User: The target is SEED AND ROOT HAIR PROTECTIVE PROTEIN from Arabidopsis thaliana.

Target sequence: YYGNEADPETGKLIPIAVEGIIKCKSGGKTYPIQGATARIACVKVDAYGNELVPISILSSKTDAKGYFIATIFPSQLRAGRTVTKCKTYLYKSPLADCDFPTDVNKGVRGQPLSTYRILQDKSFKLYWAGPFFYTSEPTYY

Starting minibinder sequence: DLEKEIKKYNNQFLELVLYLFSEGRLEQVKSVIEQLINYFEKLSEKEKKEVLEKAKKAKSKEELLKILLEAIRKDPDFLKAFQ

Here is the predicted structure of the unmutated complex.
Amino acid sequence: YYGNEADPETGKLIPIAVEGIIKCKSGGKTYPIQGATARIACVKVDAYGNELVPISILSSKTDAKGYFIATIFPSQLRAGRTVTKCKTYLYKSPLADCDFPTDVNKGVRGQPLSTYRILQDKSFKLYWAGPFFYTSEPTYY
Amino acid sequence: DLEKEIKKYNNQFLELVLYLFSEGRLEQVKSVIEQLINYFEKLSEKEKKEVLEKAKKAKSKEELLKILLEAIRKDPDFLKAFQ
């Protein structure tokens, strides 16, 4: 239940956006990573409810504050199709010395979309994901 | 004013843009424009590149809104993809 939903009043699919922050945790310091990307992966569903080949999209590269955004508008899907079970993953760090992904907030396993708010009278759902972290070396647990 | 004009469209893309501006995330507005530039189907490849280059150089909300609105005037059907 993590994807496009129809507005009960209009029947139109509500677009979703996913935003979040990616940071490096290294040497006792935590700082934002500029130029990192996240991946949003969803199950596609056809008009008959059948699950299709998944769709995967990359977020924008993070800005200097570590923020990324990705959007899924209904027009980006073939007519009659929706997405469900969306999860956010770490995808790539541009920092050679901080590119080991951690599973903090499920950055490796995929964080299901959960916390959102509806903006401007149900115009779209804005999900928050993360924060997610890379480190300079693998963590053993 | 530009914000009132934009809200008049009742458009999902424009509402996201206004949200990002209200949060001070100018660079993310530029990123969203880049992600969706190919929905401007009536713009030539040269025109799309010009929009992206102008957006990259923009330093204010007003500059970005003017760039975006000019592109929308050239291809109003862009907004239909996000209603």
């Amino acid at each position: 239940y993590y994807g496009n939903e129809a507005d009960p009043e209009t029947g139109k699919l509500i677009p979703i956006a996913v935003e979040g922050i990616i940071k490096c945790k290294s040497g006792g310091k935590t700082y934002p990573i500029q130029g990192a990307t996240a991946r949003i992966a969803c199950v596609k569903v056809d008009a008959y409810g059948n699950e299709l080949v998944p769709i995967s999209i990359l977020s924008s590269k993070t800005d200097a504050k570590g923020y990324f955004i990705a959007t899924i508008f209904p027009s980006q899907l073939r007519a009659g199709r929706t997405v469900t079970k969306c999860k956010t993953y770490l995808y790539k760090s541009p920092l050679a010395d901080c590119d080991f992904p951690t599973d903090v907030n499920k950055g490796v396993r995929g964080q299901p979309l959960s916390t959102y708010r509806i903006l401007q009278d149900k115009s779209f759902k804005l999900y928050w994901a993360g924060p997610f972290f890379y480190t300079s070396e693998p963590t053993y647990y | 004013d530009l914000e009132k004009e934009i809200k008049k469209y009742n458009n999902q893309f424009l509402e996201l843009v206004l949200y990002l501006f209200s949060e001070g995330r100018l660079e993310q507005v530029k990123s969203v424009i880049e992600q969706l530039i190919n929905y401007f189907e009536k713009l030539s490849e040269k025109e799309k590149k010009e929009v992206l280059e102008k957006a990259k150089k923009a330093k204010s909300k007003e500059e970005l809104l003017k760039i975006l609105l000019e592109a929308i005037r050239k291809d109003p059907d862009f907004l239909k993809a996000f209603q």

All structures and outcomes here are computed rather than measured.

The first step changes binder Val32 to Phe in helix 3, where the valine just grazes target Ile69. True or false: this edit is predicted to favor binding.

Expert: False; predicted binding is about the same. Phe32 rests against target Ile69 and Thr71, while binder Leu20 loses touch with Ile69, so the ring may simply trade one contact for another. The starting design remains the current lead.

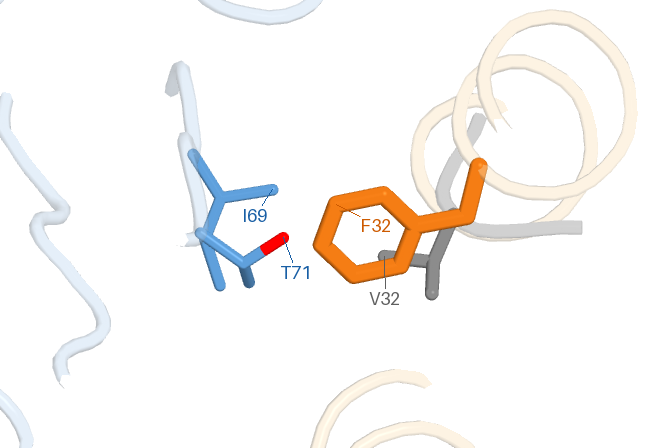
Binder Val32 to Phe beside target Ile69 and Thr71, with the old side chain gray, the new one orange and target residues blue. The close-ups each come from a single predicted structure, whose polar contacts are dashed; only those that persist from model to model count as bonds in the text.

User: Binder Gln83, at the chain's end, lightly brushes target Lys12. Is Gln83 to Glu likely to gain or lose affinity?

Expert: Likely neither; predicted affinity holds, and the edit is not kept. Glu83 hydrogen bonds to target Lys12 through its own backbone, which suggests the new charge adds little.

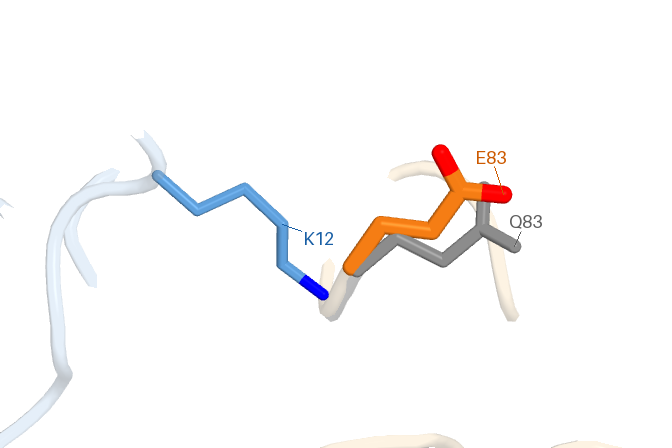
Binder Gln83 to Glu with target Lys12.

User: Binder Gln35 in helix 3 hydrogen bonds to the backbone of target Ile69. If Gln35 to Asn were the only difference, would binding remain the same?

Expert: Yes, roughly, in the prediction. The shorter amide might not reach as far, but the binder's placement is too uncertain to tell. Gln35 stays.

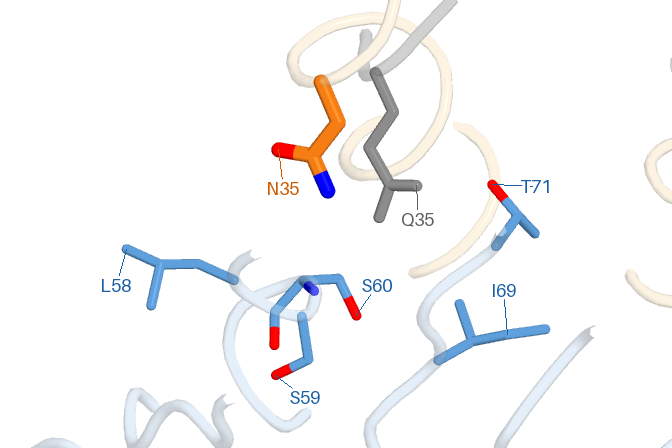
Binder Gln35 to Asn near target Ser59, Ser60 and Ile69.

User: In binder helix 2, Gln12 touches target Pro15, and Glu15 touches target Gln120 and Ser123. True or false: Gln12 to Leu with Glu15 to Gln would favor binding.

Expert: False; modelled binding hardly changes, and neither edit is kept. Leu12 meets target Pro15, Lys122 and Phe124, and Gln15 also meets Lys122. Binder Ala81 loses its backbone hydrogen bond to target Ser75, perhaps offsetting the added nonpolar contact.

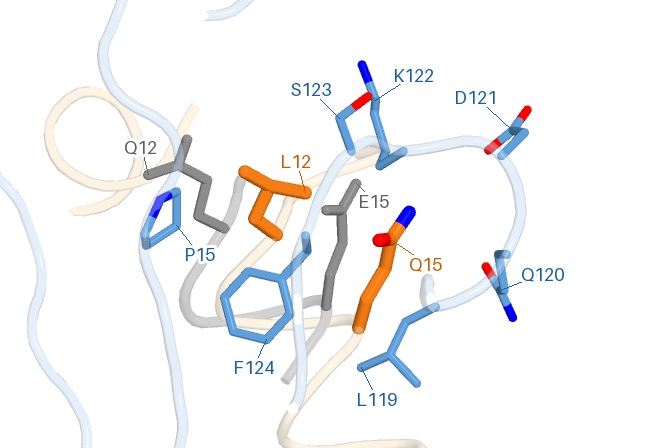
Binder Gln12 to Leu and Glu15 to Gln near target Pro15, Lys122 and Phe124.

User: Is binder Gln12 to Thr, at that same spot against target Pro15, likely to gain or lose affinity?

Expert: Affinity is expected to hold. Thr12 touches target Pro15 and Phe124, while binder Tyr19, Leu20 and Arg25 shed some packing. Position 12 seems to accept both polar and nonpolar side chains, and the current lead keeps glutamine.

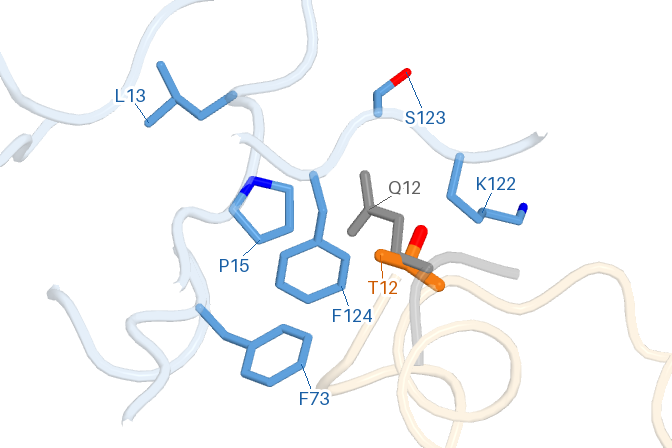
Binder Gln12 to Thr near target Pro15, Phe73 and Phe124.

User: This step combines binder Leu20 to Met, Gln35 to Leu and Ala81 to His, in helices 2, 3 and 6. Leu20 and Gln35 contact target Ile69, and the Ala81 backbone bonds to target Ser75. Would binding remain the same?

Expert: Yes, approximately, as computed, but the binder sits differently. Met20 has no lasting partner, Leu35 skims target Pro101, Thr102, Val108 and Thr139, and His81 skims target Lys87 and Arg109. With the arrangement changed, this says little about the original site. None of the edits is kept.

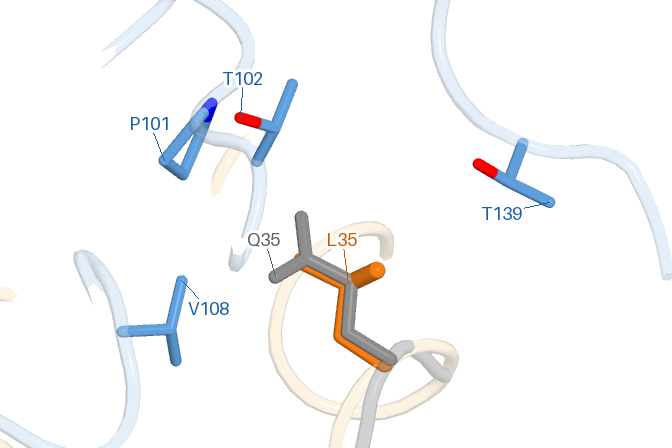
Binder Gln35 to Leu near target Pro101, Thr102, Val108 and Thr139, with the old binder laid onto the new pose.

User: Binder Glu15 lies against target Gln120 and Ser123, and Phe82, in the binder's tail, against target Phe73. True or false: Glu15 to Asn with Phe82 to Tyr would favor binding.

Expert: False; predicted binding is essentially unaffected, so the current lead stands. Both keep their packing, with Asn15 adding a hydrogen bond to target Ser123 and Tyr82 to target Ser75. However, binder Tyr19 lets go of target Arg117, which may cancel the benefit.

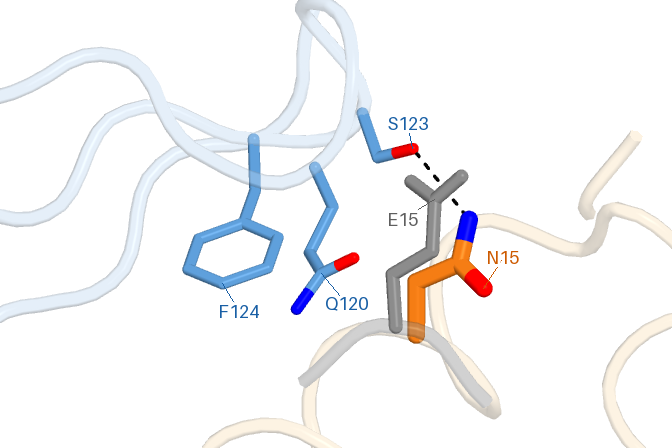
Binder Glu15 to Asn near target Gln120, Ser123 and Phe124.

User: Consider binder Leu16 to Ser in helix 2, with Gln28 to Trp and Gln35 to Thr in helix 3. Leu16 touches target Phe124, Gln28 bonds to the backbone of target Tyr67, and both glutamines contact target Ile69. Is affinity likely to rise or fall?

Expert: It is predicted to fall sharply, and the edits are dropped. No reliable arrangement emerges. Lost nonpolar packing, a bulky tryptophan and lost amide hydrogen bonds could each contribute, but their effects cannot be separated.

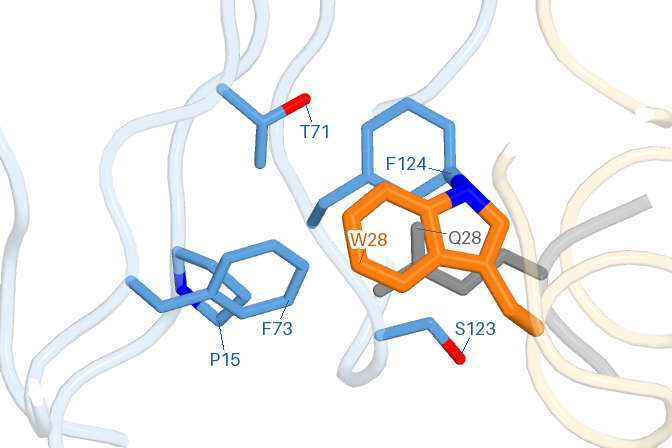
Binder Gln28 to Trp with target Pro15, Phe73 and Phe124, the old binder laid onto the new pose.

User: In helix 2, binder Tyr19 hydrogen bonds to target Glu19 and Arg117 and lies against Leu119 and Leu126, while binder Glu23 grazes that arginine. Binder Tyr39 in helix 3 touches target Gln76. With Tyr19 to Phe, Glu23 to Tyr and Tyr39 to Thr, would binding remain the same?

Expert: No, it is predicted to decrease, and the set is discarded. The new contacts are uncertain. Phenylalanine lacks tyrosine's hydrogen-bonding hydroxyl, a plausible cost, although the other edits may matter too.

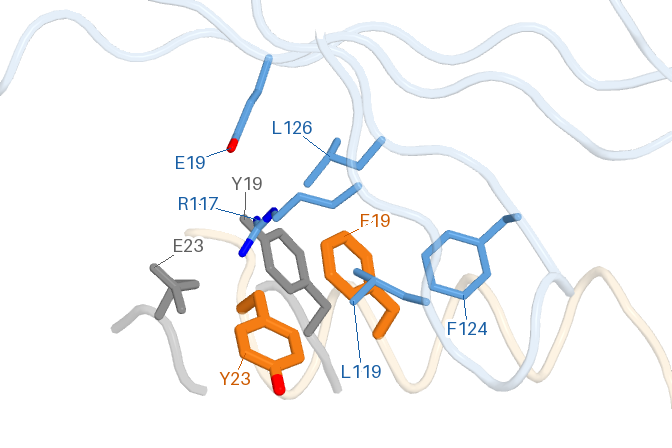
Binder Tyr19 to Phe and Glu23 to Tyr near target Glu19, Arg117 and Leu119.

User: True or false: binder Gln35 to Ala, replacing the amide that bonds to the backbone of target Ile69, would favor binding.

Expert: False; it is predicted to weaken binding, so Gln35 stays. There is no dependable picture of the complex. Since asparagine is tolerated here, a methyl group may offer too little reach or polarity.

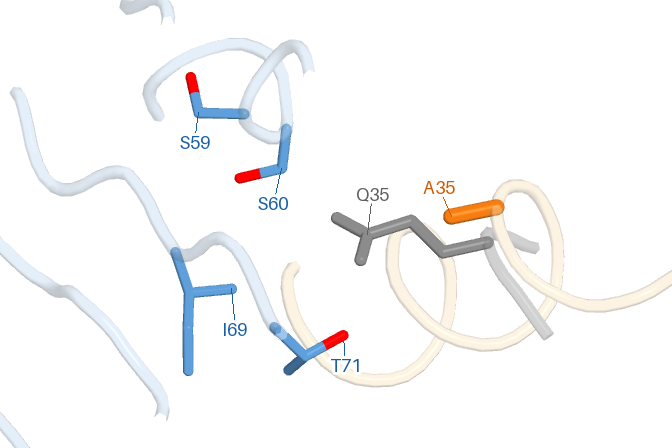
Binder Gln35 to Ala near target Ser59, Ser60, Ile69 and Thr71.

User: Binder Arg25, in a loop, forms a salt bridge with target Glu19 and leans on Tyr67. Binder Gln28 contacts target Tyr67 and Ile69. Would Arg25 to Val with Gln28 to Ile gain or lose affinity?

Expert: A large loss is predicted, and neither edit is kept. The binder cannot be placed with confidence. These nonpolar side chains can supply neither the salt bridge nor the amide hydrogen bond, so polar pairing probably matters at one or both positions.

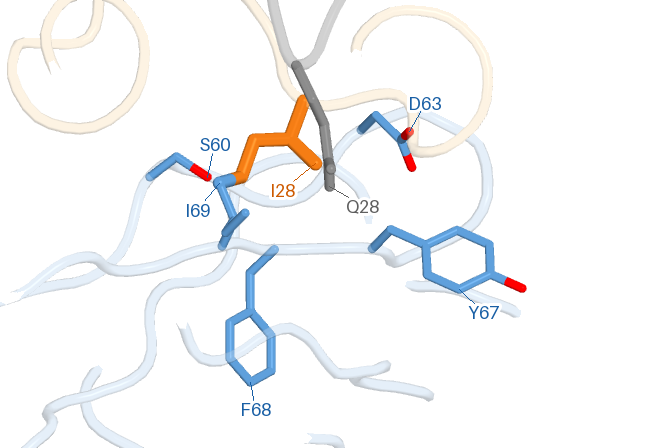
Binder Gln28 to Ile near target Tyr67, Phe68 and Ile69.

User: In binder helix 2, Phe13 brushes target Phe73 and Leu16 rests on target Phe124. If Phe13 to Ser and Leu16 to Phe were the only differences, would binding remain the same?

Expert: No, modelled binding decreases, and the current lead is unchanged. The geometry is unresolved. A ring at 16 might crowd the interface, or serine at 13 might remove nonpolar support from the helix.

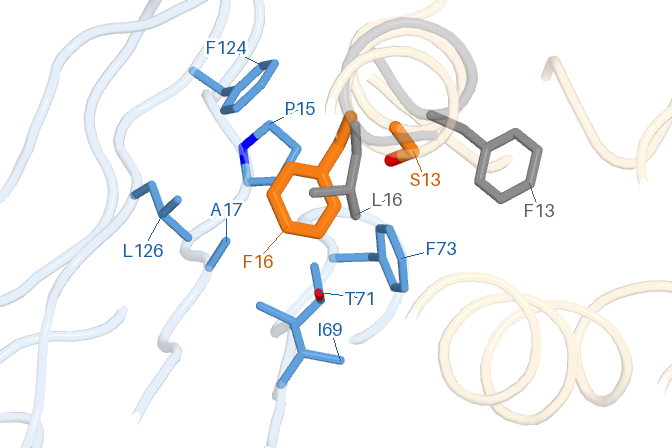
Binder Leu16 to Phe and Phe13 to Ser near target Ile69, Phe73 and Phe124.

User: Binder Glu15 touches target Gln120 and Ser123, whereas binder Asn38 in helix 3 has no persistent target contact. True or false: Glu15 to Asn with Asn38 to Gly would favor binding.

Expert: True; predicted binding improves, and both edits enter the current lead. Asn15 touches target Ser123, Gly38 stays out of steady contact, and binder Gln28 gains packing against target Phe68. These small changes do not clearly explain the gain, and neither edit can take sole credit.

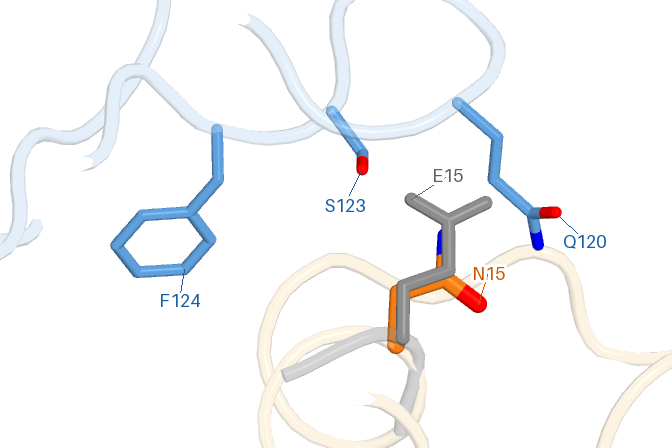
Binder Glu15 to Asn beside target Gln120, Ser123 and Phe124.

User: In this lead, binder Gln28 hydrogen bonds to target Ser60 and the backbones of Tyr67 and Ile69. Binder Gln35 now only skims target Ser59, Ser60, Ile69 and Thr71, and binder Tyr39 touches target Gln76. Are Gln28 to Thr, Gln35 to His and Tyr39 to Ser together likely to gain or lose affinity?

Expert: They are predicted to gain affinity, and all three are carried forward. The binder shifts. Thr28 hydrogen bonds to target Asp63 through side chain and backbone, His35 bonds to the backbone of target Leu58 and lies against Ser59 and Ser60, and Ser39 has no steady partner.

Binder Ser31 also gains a bond to the backbone of target Lys61, and binder Leu16 reaches target Ile69. Helix 3 seems better matched to this largely polar stretch, though the credit belongs to the set.

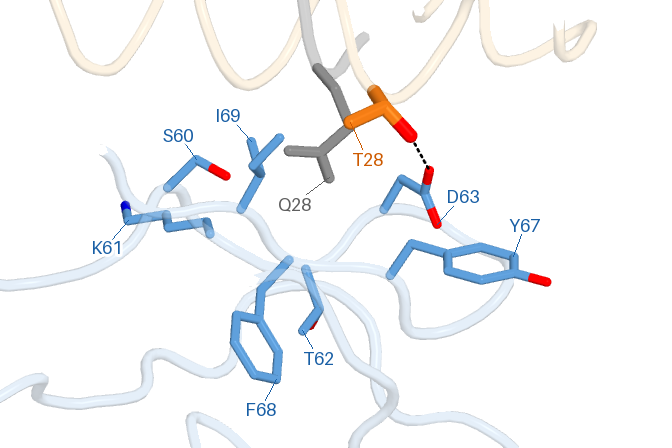
Binder Gln28 to Thr near target Ser60, Asp63, Tyr67 and Ile69.

User: Binder Asn15 touches target Ser123, binder Leu16 sits against target Ile69 and Phe124, and the backbone of binder Gln83 bonds to target Ser75. With Asn15 to Lys, Leu16 to Ile and Gln83 to Met, would binding remain the same?

Expert: No, computed binding drops steeply, and the edits are rejected. Without a trustworthy structure, reasons are tentative: lysine might be repelled by target Lys122, or isoleucine, which branches nearer the backbone, might fit the nonpolar patch poorly.

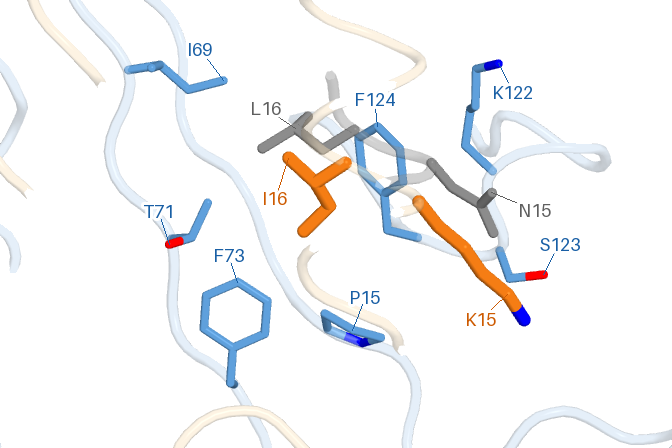
Binder Leu16 to Ile and Asn15 to Lys near target Ile69, Lys122, Ser123 and Phe124.

User: Binder Ser31 and His35 bond to the backbones of target Lys61 and Leu58, respectively. True or false: Ser31 to Thr with His35 to Tyr would favor binding.

Expert: False; the pair is predicted to disfavor binding and is not kept. Tyr35 preserves histidine's contacts and adds target Ala70, but Thr31 touches target Asp63 instead of bonding to Lys61. Binder Gln83 also loses its bond to the backbone of target Ser75. The lost bonds may outweigh the new contacts.

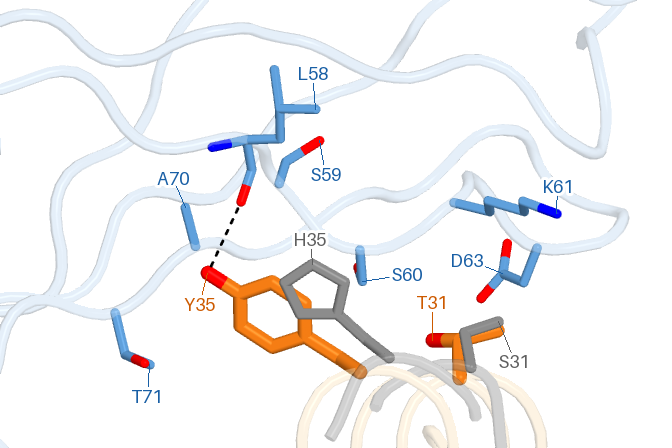
Binder His35 to Tyr and Ser31 to Thr near target Leu58, Lys61, Asp63 and Ala70.

User: Binder His35 lies along target Leu58, Ser59 and Ser60. Is His35 to Ala alone likely to gain or lose affinity?

Expert: It is expected to lose a great deal, so histidine stays. Ala35 makes no lasting contact, the binder moves, and its Leu16 parts from target Ile69. Histidine's flat, hydrogen-bonding ring probably helps hold helix 3 in position.

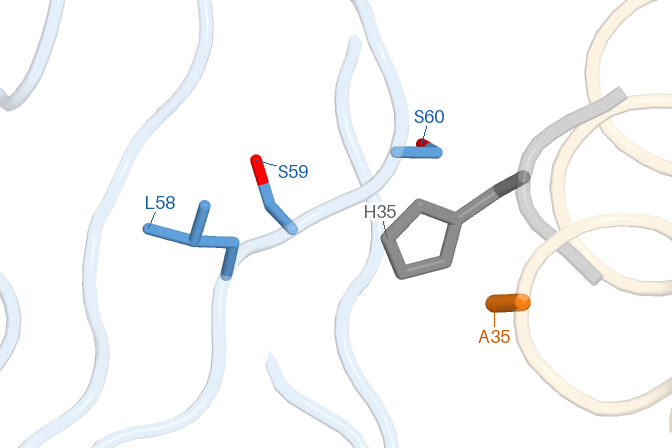
Binder His35 to Ala near target Leu58, Ser59 and Ser60.

User: Binder Ser31 in helix 3 hydrogen bonds to the backbone of target Lys61. If Ser31 to Asn were the only difference, would binding remain the same?

Expert: No, it is predicted to increase, and Asn31 joins the current lead. The bond to target Lys61 persists, and the backbone of binder Phe82 gains one to target Ser75, although some contact with target Asp63 is lost. The amide may reach its partner with better geometry, but the contacts alone do not establish that.

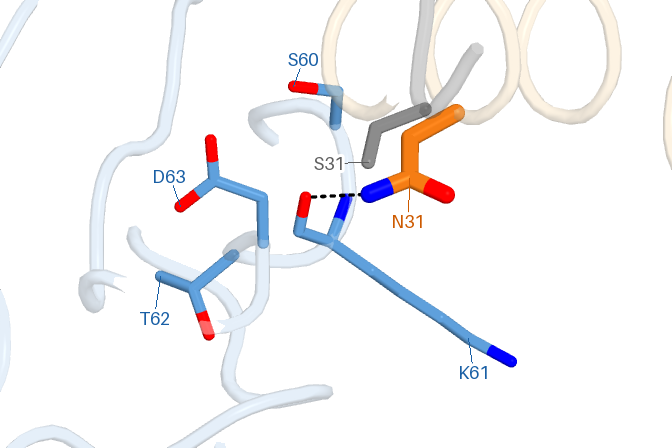
Binder Ser31 to Asn near target Ser60, Lys61, Thr62 and Asp63.

User: Binder Asn15, Asn31 and Gln83 contact target Ser123, Lys61 and Ser75, respectively. True or false: Asn15 to Tyr, Asn31 to Gln and Gln83 to Met together would favor binding.

Expert: False; predicted binding is far weaker, and none is kept. No convincing placement is found. Tyrosine may be too bulky at 15, or glutamine too long at 31. Met83 appears in an earlier steep loss too, but never alone, so its role is unclear.

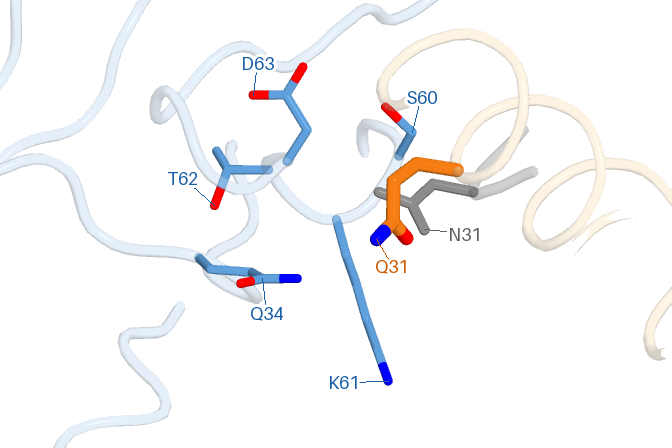
Binder Asn31 to Gln near target Ser60, Lys61 and Asp63.

User: Which design is best overall?

Expert: It is the lead carrying binder Glu15 to Asn, Gln28 to Thr, Ser31 to Asn, Gln35 to His, Asn38 to Gly and Tyr39 to Ser. Its predicted binding is far better than the starting design's, with moderate confidence in the modelled interface.

Final sequence: DLEKEIKKYNNQFLNLVLYLFSEGRLETVKNVIEHLIGSFEKLSEKEKKEVLEKAKKAKSKEELLKILLEAIRKDPDFLKAFQ

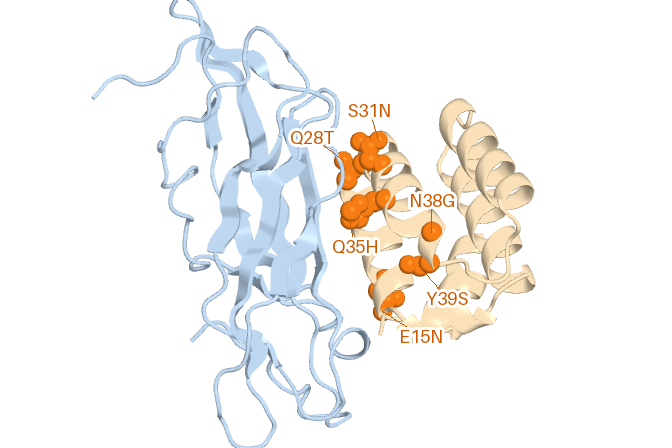
The whole final complex, with the target pale blue, the binder pale orange and side chains that differ from the start as orange spheres.

User: What does this target want from a binder?

Expert: The predictions favor polar side chains on binder helix 3 that pair with the target from Leu58 to Asp63: histidine at 35 for the Leu58 backbone, asparagine at 31 for the Lys61 backbone, and threonine at 28 for Asp63. Single edits support His35 and Asn31, while Thr28 is supported only as part of a set.

On helix 2, they favor leucine at 16 against target Ile69 and Phe124, and tyrosine at 19, its hydroxyl meeting target Glu19 and Arg117 and its ring meeting Leu119 and Leu126. A compact asparagine at 15 sits by target Ser123, and position 12 is tolerant. Binder Arg25 supplies a positive charge for target Glu19. In the tail, Phe82 rests on target Phe73 while the binder's backbone bonds to target Ser75.

The predictions argue most clearly against alanine at binder position 35. With less certainty about the individual edits, they also disfavor combinations that replace Leu16, strip the polar groups from Tyr19 or from Arg25 and position 28, or pair a large residue at 15 with methionine at 83.